# Reading a nanobody interface on a Massilia HAF repeat protein

The starting design is a 123-residue nanobody set against a HAF repeat-containing protein from Massilia, possibly a single domain of it. The complexes are modelled, and every binding outcome is a prediction drawn from them.

Target: MINNRGMVCGQSDLGGFCWYRGKLTQLKPLAGDTFAYSFGLNDKNQVVGVSYSLDRPRRAVMFVQGRARSLSVASHHHSEANDINDLGQIVGGFSDTIGQSMAYVSWHGTVRDLGTLGGPRRNDAGFGINDRGQIVGDVSKPNTPPEVGAATAFL

Starting binder: QVQLQESGGGLVQPGGSLRLSCAASGDTDNLEFVGWYRQAPGHQRELVAVKSFFGSAYYTESVKGRFTISRDNARKMVYLQMNSLKPEDTAVYYCNADNWNPYTRSIGDYYYWGQGTQVTVSS

The predicted pose of the binder on its target:
Amino acid sequence: MINNRGMVCGQSDLGGFCWYRGKLTQLKPLAGDTFAYSFGLNDKNQVVGVSYSLDRPRRAVMFVQGRARSLSVASHHHSEANDINDLGQIVGGFSDTIGQSMAYVSWHGTVRDLGTLGGPRRNDAGFGINDRGQIVGDVSKPNTPPEVGAATAFL
Amino acid sequence: QVQLQESGGGLVQPGGSLRLSCAASGDTDNLEFVGWYRQAPGHQRELVAVKSFFGSAYYTESVKGRFTISRDNARKMVYLQMNSLKPEDTAVYYCNADNWNPYTRSIGDYYYWGQGTQVTVSS
């Protein structure tokens, strides 16, 4: 990922990182988690992603000076932040323990569940958002292995 | 479904070594994170080590420099080499795996657990 300010964020075998103005920053997870990953970057150098631990729920985060801060996205189990626009709107997914998930938008600390975007009983996640608030995502069946599936855009 | 089977536990003297093995079977092609947990009597289960598919490893502070997690993806095996063992390492050790992947961003997940293998370090 690269923004218009020249910030680059990605993943390495050490976890998520950002590079800006010659400085490499290794992203740090929330206290008690093991890894952090960057999934979204905007032109205000705001970075979102996930804090991960093997036996605990993943938590959607924003990184401030390379350190994770919880977005407090309400979920029954897992949450992830997948993209952020220049308005600070964040899209992602949250799931339950049986592998069902739903897409959300978070803005100014308020989370809106996007519900059923392509029909009833779908597993949805938001993966992209533009500055008009238009959202694209993916749809998969419950408990489907993370194989290559058909990606479905939605607005 | 994934099944995990631990082996290699036993009784060892302080300062000794053990190598734990975990054989994975079933739908193992997408296991991105594997790890070891331990539970001593009267304690909650605690993380020992976790290893990502791409080779990153994390260790809890009390085992750093003494324990090494490794993975043989071709053989579907996970290992924990435990050196310089101490009485406080006495516990049941569990192999664990997660089907979540930060690169595919899978939405749902399941945690897979083995049956456990006892490690006893005599005082």

Numbering runs sequentially along each chain, without an antibody scheme.

CDR3 makes much of the contact. Its Trp100 lies among target Tyr37, Phe39, Val50, Tyr52 and Arg58 and hydrogen bonds to Glu80. Binder Phe33 and CDR2 cover the area around target Phe35, while framework Tyr37 and Trp113 meet the target's Leu54–Asp55 loop. Each mutant is compared with the baseline, the best design so far. Substitutions are always in the binder.

## 1. Phe33 to Val, Ser56 to Leu

This pair produces essentially unaltered predicted binding. Val33 keeps target Tyr52 and reaches Leu54, but gives up Phe35 and Tyr37. Leu56 rests on target Asp13 and Leu14, which serine only grazed. Losses and gains may cancel, and the baseline stays.

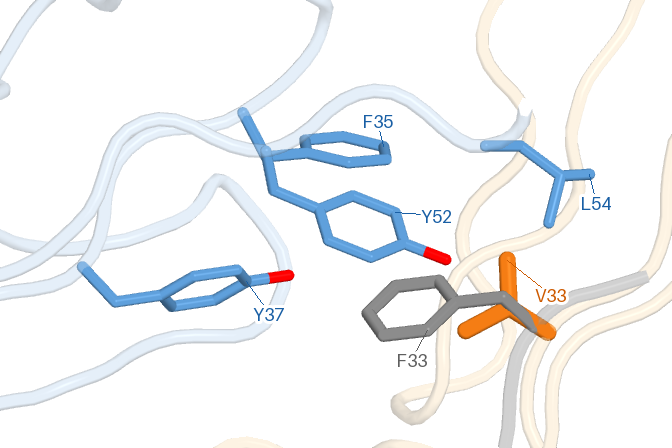
Phe33 to Val near target Phe35, Tyr37, Tyr52 and Leu54, with the old side chain gray, the new one orange and target residues blue. In every panel, a dashed line is a polar contact in that particular model; the text counts only contacts that most of the models share.

## 2. Ile107 to Tyr, Tyr110 to Gln

For predicted binding, these substitutions are inconsequential. Tyr107 keeps isoleucine's contacts with target Ser101 and Ala125, adds Glu80 and Phe127, and hydrogen bonds to Asn82. Gln110 loses a faint touch on target Asn143. A ring evidently fits at 107, but the pair is not kept.

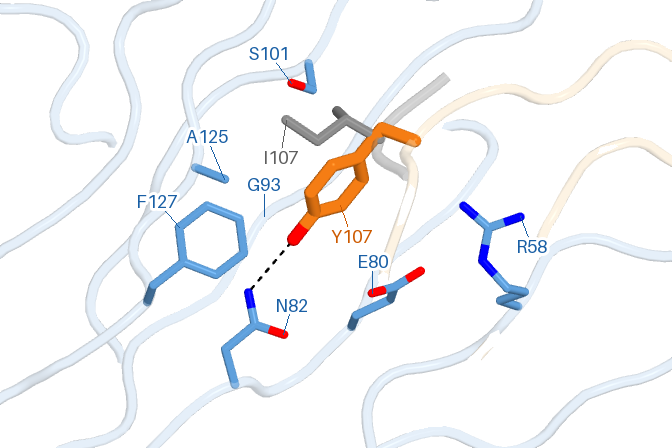
Ile107 to Tyr among target Glu80, Asn82, Ser101, Ala125 and Phe127.

## 3. Pro102 to Lys, Arg105 to Ser, Tyr110 to Lys

If the binder takes on all three, its engagement will likely be severely impaired, and no reliable complex emerges. In the baseline, Pro102 sits on target Tyr37, Arg105 lies against Phe39 and Phe127 and bonds to the Asn82 backbone, and Tyr110 is peripheral. Losing proline's rigidity or arginine's reach could each be responsible.

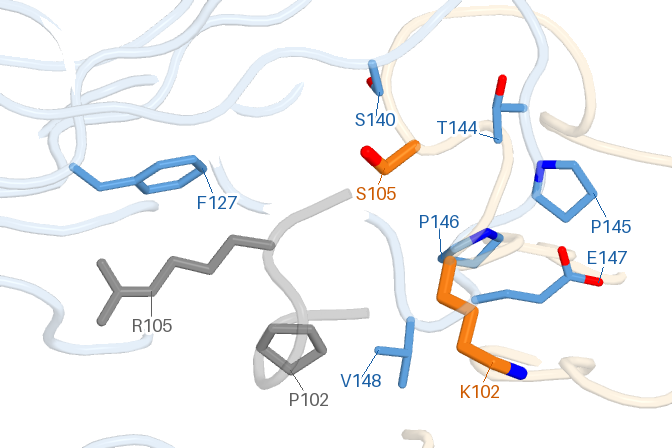
Arg105 to Ser and Pro102 to Lys, overlaid on the earlier pose, with target Phe127 and Thr144 to Val148.

## 4. Tyr111 to Arg

This substitution strengthens predicted binding and becomes the baseline. Tyrosine lay on target Leu54 and Asp55, bonding to His78 and the Arg56 backbone. Arginine instead bonds to the backbone of Ser53, Leu54 and Arg56, and binder Ile107 gains contact with target Glu80, Gly93 and Phe94. A guanidinium group suits a loop's exposed carbonyls, which plausibly outweighs repulsion from nearby target Arg58.

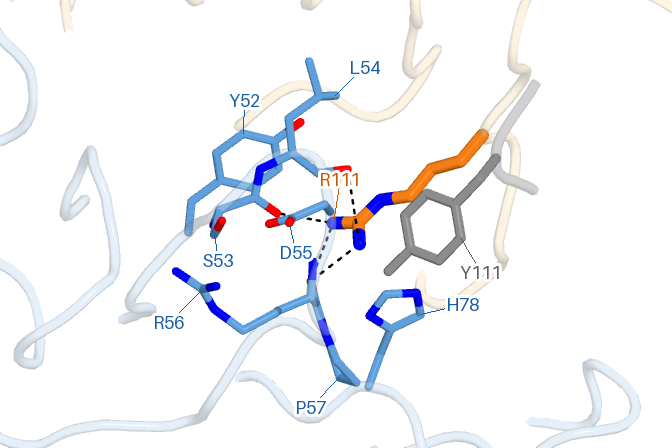
Tyr111 to Arg beside the target's Tyr52 to Pro57 stretch and His78.

## 5. Gly108 to Glu

The modelled interaction loses much of its strength against the baseline. Glycine's backbone hydrogen bonded to target Arg58, whereas glutamate finds no lasting partner and the binder sits differently. The side chain may disturb the loop's shape in this particular sequence. The mutant is dropped.

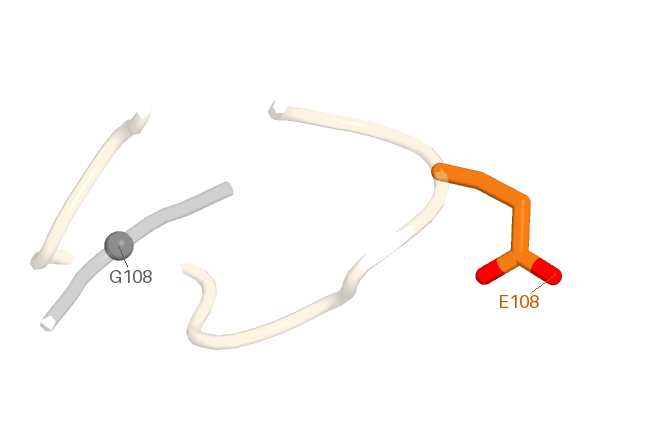
Gly108 to Glu, with the old binder overlaid on the new pose and no target residue close enough to draw.

## 6. Ala97 to Arg

What arginine here produces is far weaker predicted binding, with no dependable pose. Ala97 only brushes target Leu54, so little direct contact is at stake. More likely, a long charged side chain does not fit at the base of CDR3.

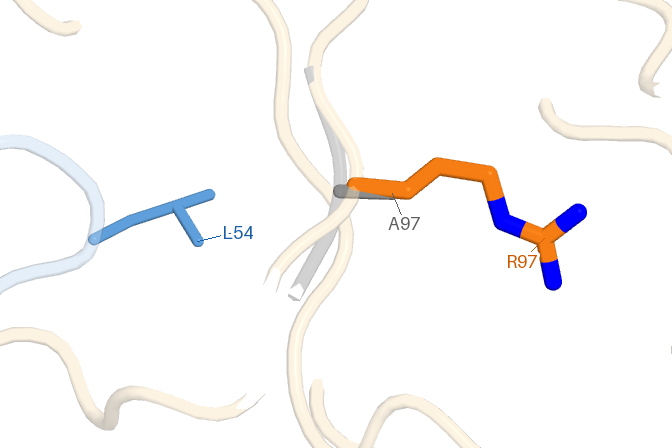
Ala97 to Arg, overlaid on the earlier pose, near target Leu54.

## 7. Phe54 to Glu, Tyr103 to Phe

For predicted binding, this pair is beneficial, and it becomes the baseline. Residue 103 shifts from target Gln11 onto Ser12 and Asp13. Binder Ser52 and Ser56 now hydrogen bond to Asp13, a natural match of hydroxyls and carboxylate, although binder Phe33 loses target Tyr37.

Glu54 replaces a ring that hardly reached Asp13 and puts a like charge beside it, which should be unfavorable. The serine bonds may compensate, but neither substitution can be credited separately.

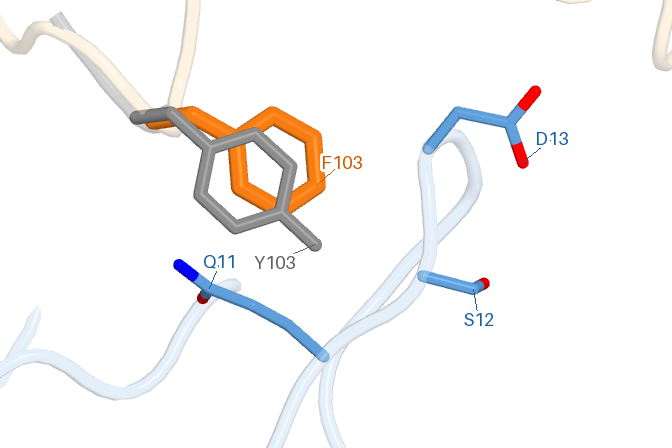
Tyr103 to Phe beside target Gln11, Ser12 and Asp13.

## 8. Ile107 to Val

With valine here, engagement will likely be preserved. It lets go of target His78, Ser79 and Glu80, but keeps Gly93, Phe94, Ser101 and the backbone bond to Arg58, and adds Ser95. The smaller hydrophobe seems sufficient, though the baseline retains isoleucine.

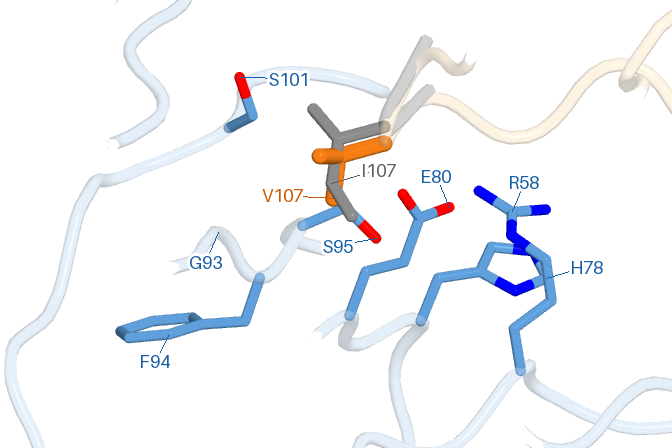
Ile107 to Val near target Arg58, Gly93, Phe94, Ser95 and Ser101.

## 9. Ala57 to Glu, Pro102 to Arg

These substitutions sharply weaken predicted binding. Residue 57 remains marginal, grazing target Phe35 instead of Leu14. Arg102 still meets target Tyr37 but lacks proline's backbone bond to Gln11, and binder Ser52 loses Asp13. This echoes mutant 3, although Pro102 is not changed alone in either.

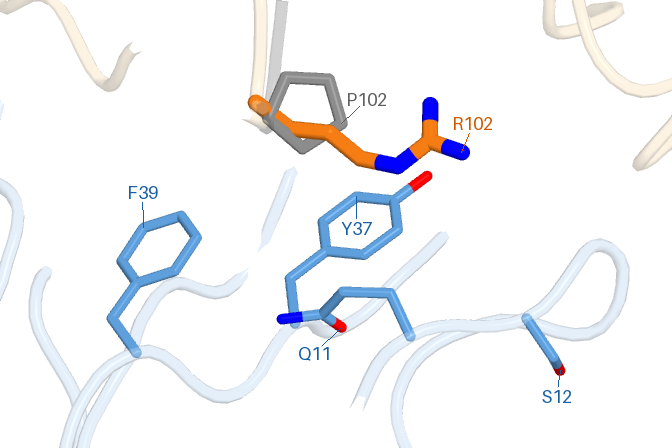
Pro102 to Arg near target Gln11, Ser12, Tyr37 and Phe39.

## 10. Val34 to Ile, Ser56 to Ala, Ala97 to Pro

The predicted interaction falls far below the baseline's, with no trustworthy pose. Alanine cannot make Ser56's side-chain bond to target Asp13. Val34 and Ala97 scarcely reach target Leu54, so changing them may act through the nanobody's own structure, especially with proline in a strand. Blame cannot be apportioned.

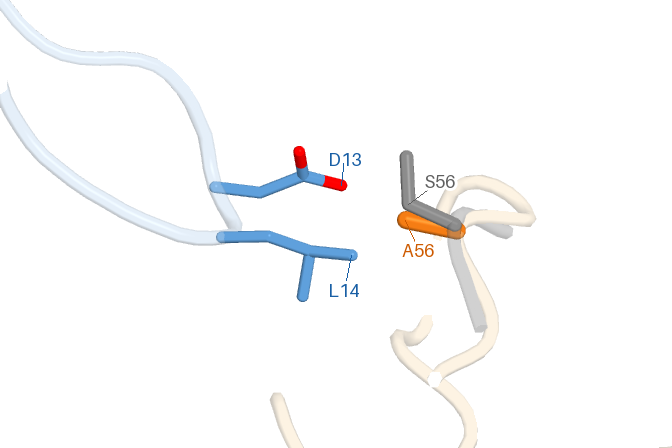
Ser56 to Ala, overlaid on the earlier pose, beside target Asp13 and Leu14.

## 11. Asp109 to Ser

The result is about the same predicted binding. Aspartate leaned on target His78, while serine hydrogen bonds to Arg58. Binder Gly108 loses its own bond to Arg58, so this looks like an even exchange, and it is not kept.

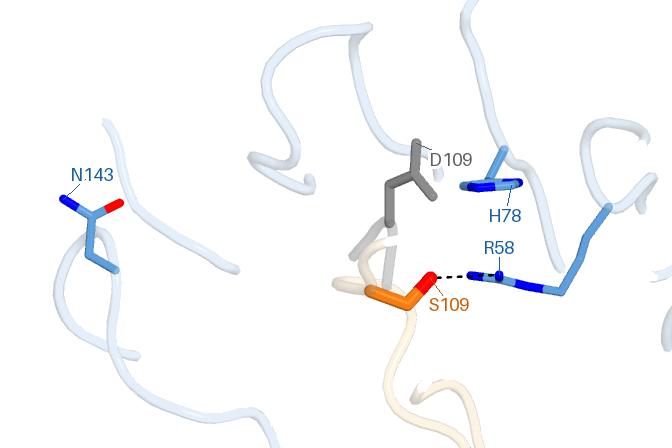
Asp109 to Ser near target Arg58, His78 and Asn143.

## 12. Val50 to Gly, Glu54 to Tyr, Gly55 to His

For predicted binding, this trio is very harmful, leaving no credible complex. Glycine removes binder Val50's hydrophobic contact with target Leu54. Tyr54 removes a like charge near target Asp13, but histidine replaces a glycine that may help CDR2 turn there. Lost packing and a strained turn are both plausible causes.

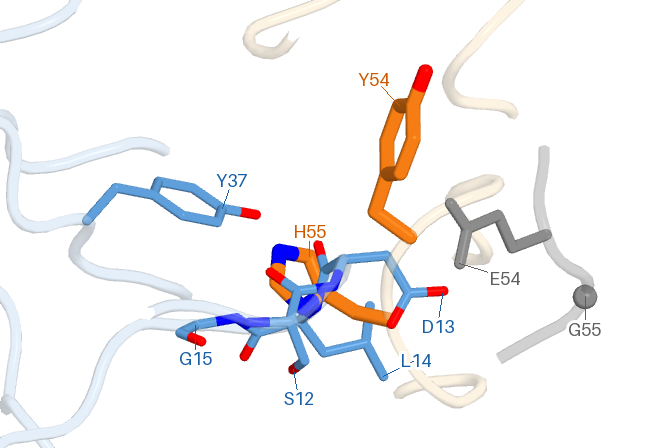
Gly55 to His and Glu54 to Tyr, overlaid on the earlier pose, near target Ser12 to Gly15 and Tyr37.

## 13. Gly55 to Tyr, Arg111 to Glu

With this pair, engagement will likely be greatly impaired. Tyr55, like glycine, only skims target Asp13. Glu111 loses arginine's packing and backbone bond at target Arg56 and hardly meets that loop. A carboxylate cannot donate hydrogen bonds to carbonyls, which fits mutant 4, though Tyr55 may share the blame.

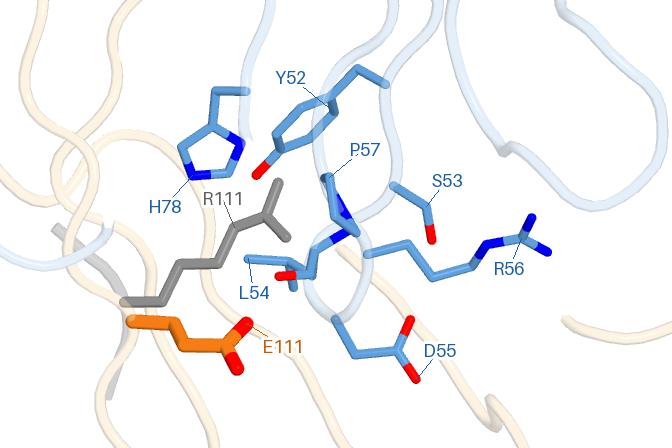
Arg111 to Glu beside the target's Tyr52 to Pro57 stretch and His78.

## 14. Tyr58 to Phe, Asn99 to Ser, Ser106 to Ala

These substitutions leave predicted binding roughly unchanged and are not carried forward. Phe58 covers target Thr34 and Phe35 just as tyrosine did, suggesting the hydroxyl is dispensable. Residues 99 and 106 give up contacts with target Pro145 and Pro146 at no apparent cost.

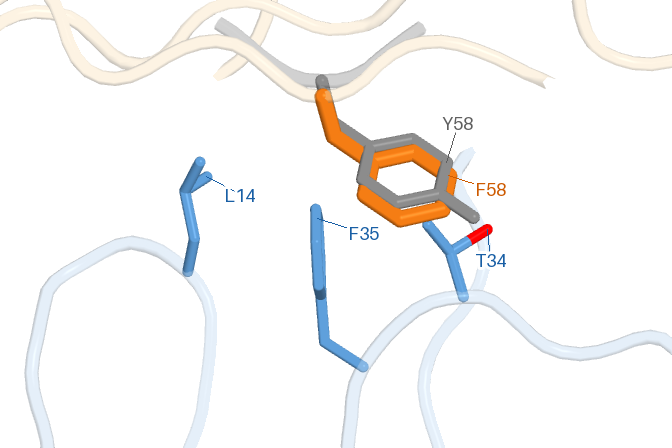
Tyr58 to Phe near target Leu14, Thr34 and Phe35.

## 15. Ile107 to Leu

This variant keeps the baseline's predicted strength without displacing it. Leucine holds target Glu80, Gly93, Phe94 and Ser101, but loses His78, Ser79 and the backbone bond to Arg58. Binder Asp109 picks up target His77. Exact shape seems to matter little at 107.

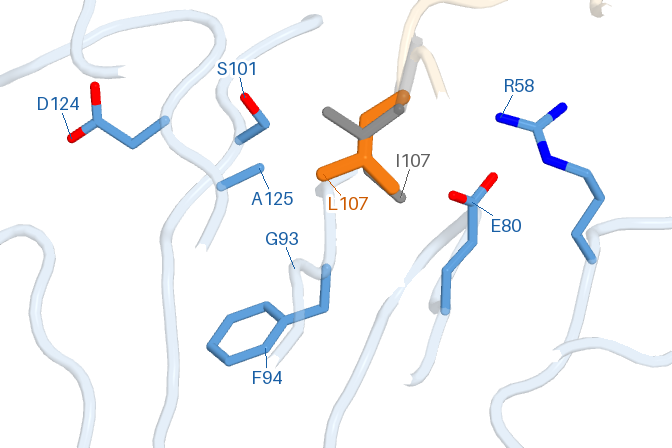
Ile107 to Leu among target Glu80, Gly93, Phe94 and Ser101.

## 16. Glu32 to Tyr, Ile107 to Val, Gly108 to Glu

This combination produces tighter predicted binding and is kept. Tyr32 rests against target Asp13, where glutamate had no steady contact, and binder Glu54 no longer holds its charge so close to that aspartate. Val107 stays on target Glu80, Gly93, Phe94 and Ser101, and Glu108 preserves the backbone bond to Arg58.

Valine alone was neutral, and Glu108 alone was very damaging on an earlier baseline. Tyr32 is therefore a tempting explanation, but it is never isolated, and the contacts do not reveal why Glu108 is now tolerated.

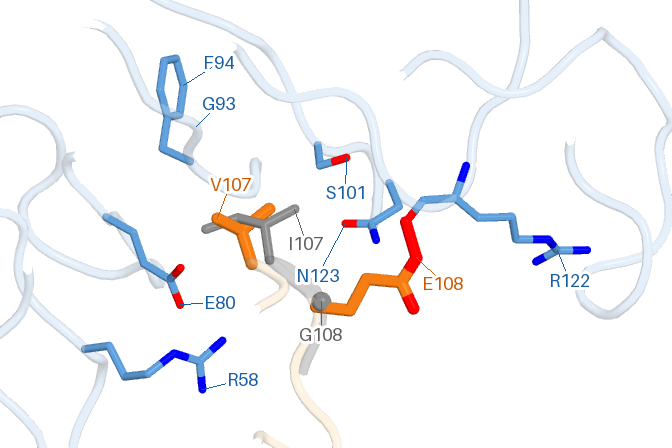
Ile107 to Val and Gly108 to Glu near target Arg58, Glu80, Gly93, Phe94 and Ser101.

## What the target wants

Mutant 16 is the best design, predicted to bind far better than the start, with a confidently modelled interface. It carries Tyr32, Glu54, Phe103, Val107, Glu108 and Arg111.

Final binder: QVQLQESGGGLVQPGGSLRLSCAASGDTDNLYFVGWYRQAPGHQRELVAVKSFEGSAYYTESVKGRFTISRDNARKMVYLQMNSLKPEDTAVYYCNADNWNPFTRSVEDYRYWGQGTQVTVSS

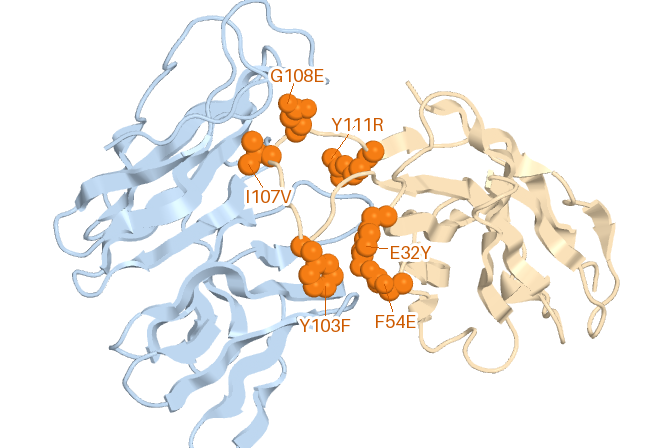
The final complex, with the target pale blue, the binder pale orange and side chains that differ from the start as orange spheres.

The predictions favor arginine at binder 111, donating to the backbone around target Arg56. Around target Asp13, they favor hydroxyls at binder 52 and 56, flanked by aromatics at 32 and 103. Binder 107 accepts valine, leucine or isoleucine against target Gly93, Phe94 and Ser101, and binder 58 accepts tyrosine or phenylalanine over Thr34 and Phe35.

Binder Trp100 in the aromatic cluster, Asp98 bonded to target Tyr52, and framework Tyr37, Arg45 and Trp113 around target Asp55 also carry the final interface, though none was varied.

The predictions argue against arginine at binder 97, and against adding Glu108 without regard to the surrounding sequence. On evidence from combined substitutions only, they also disfavor an acid at 111, proline at 97, and replacing the binder's Val50, Gly55, Pro102 or Arg105.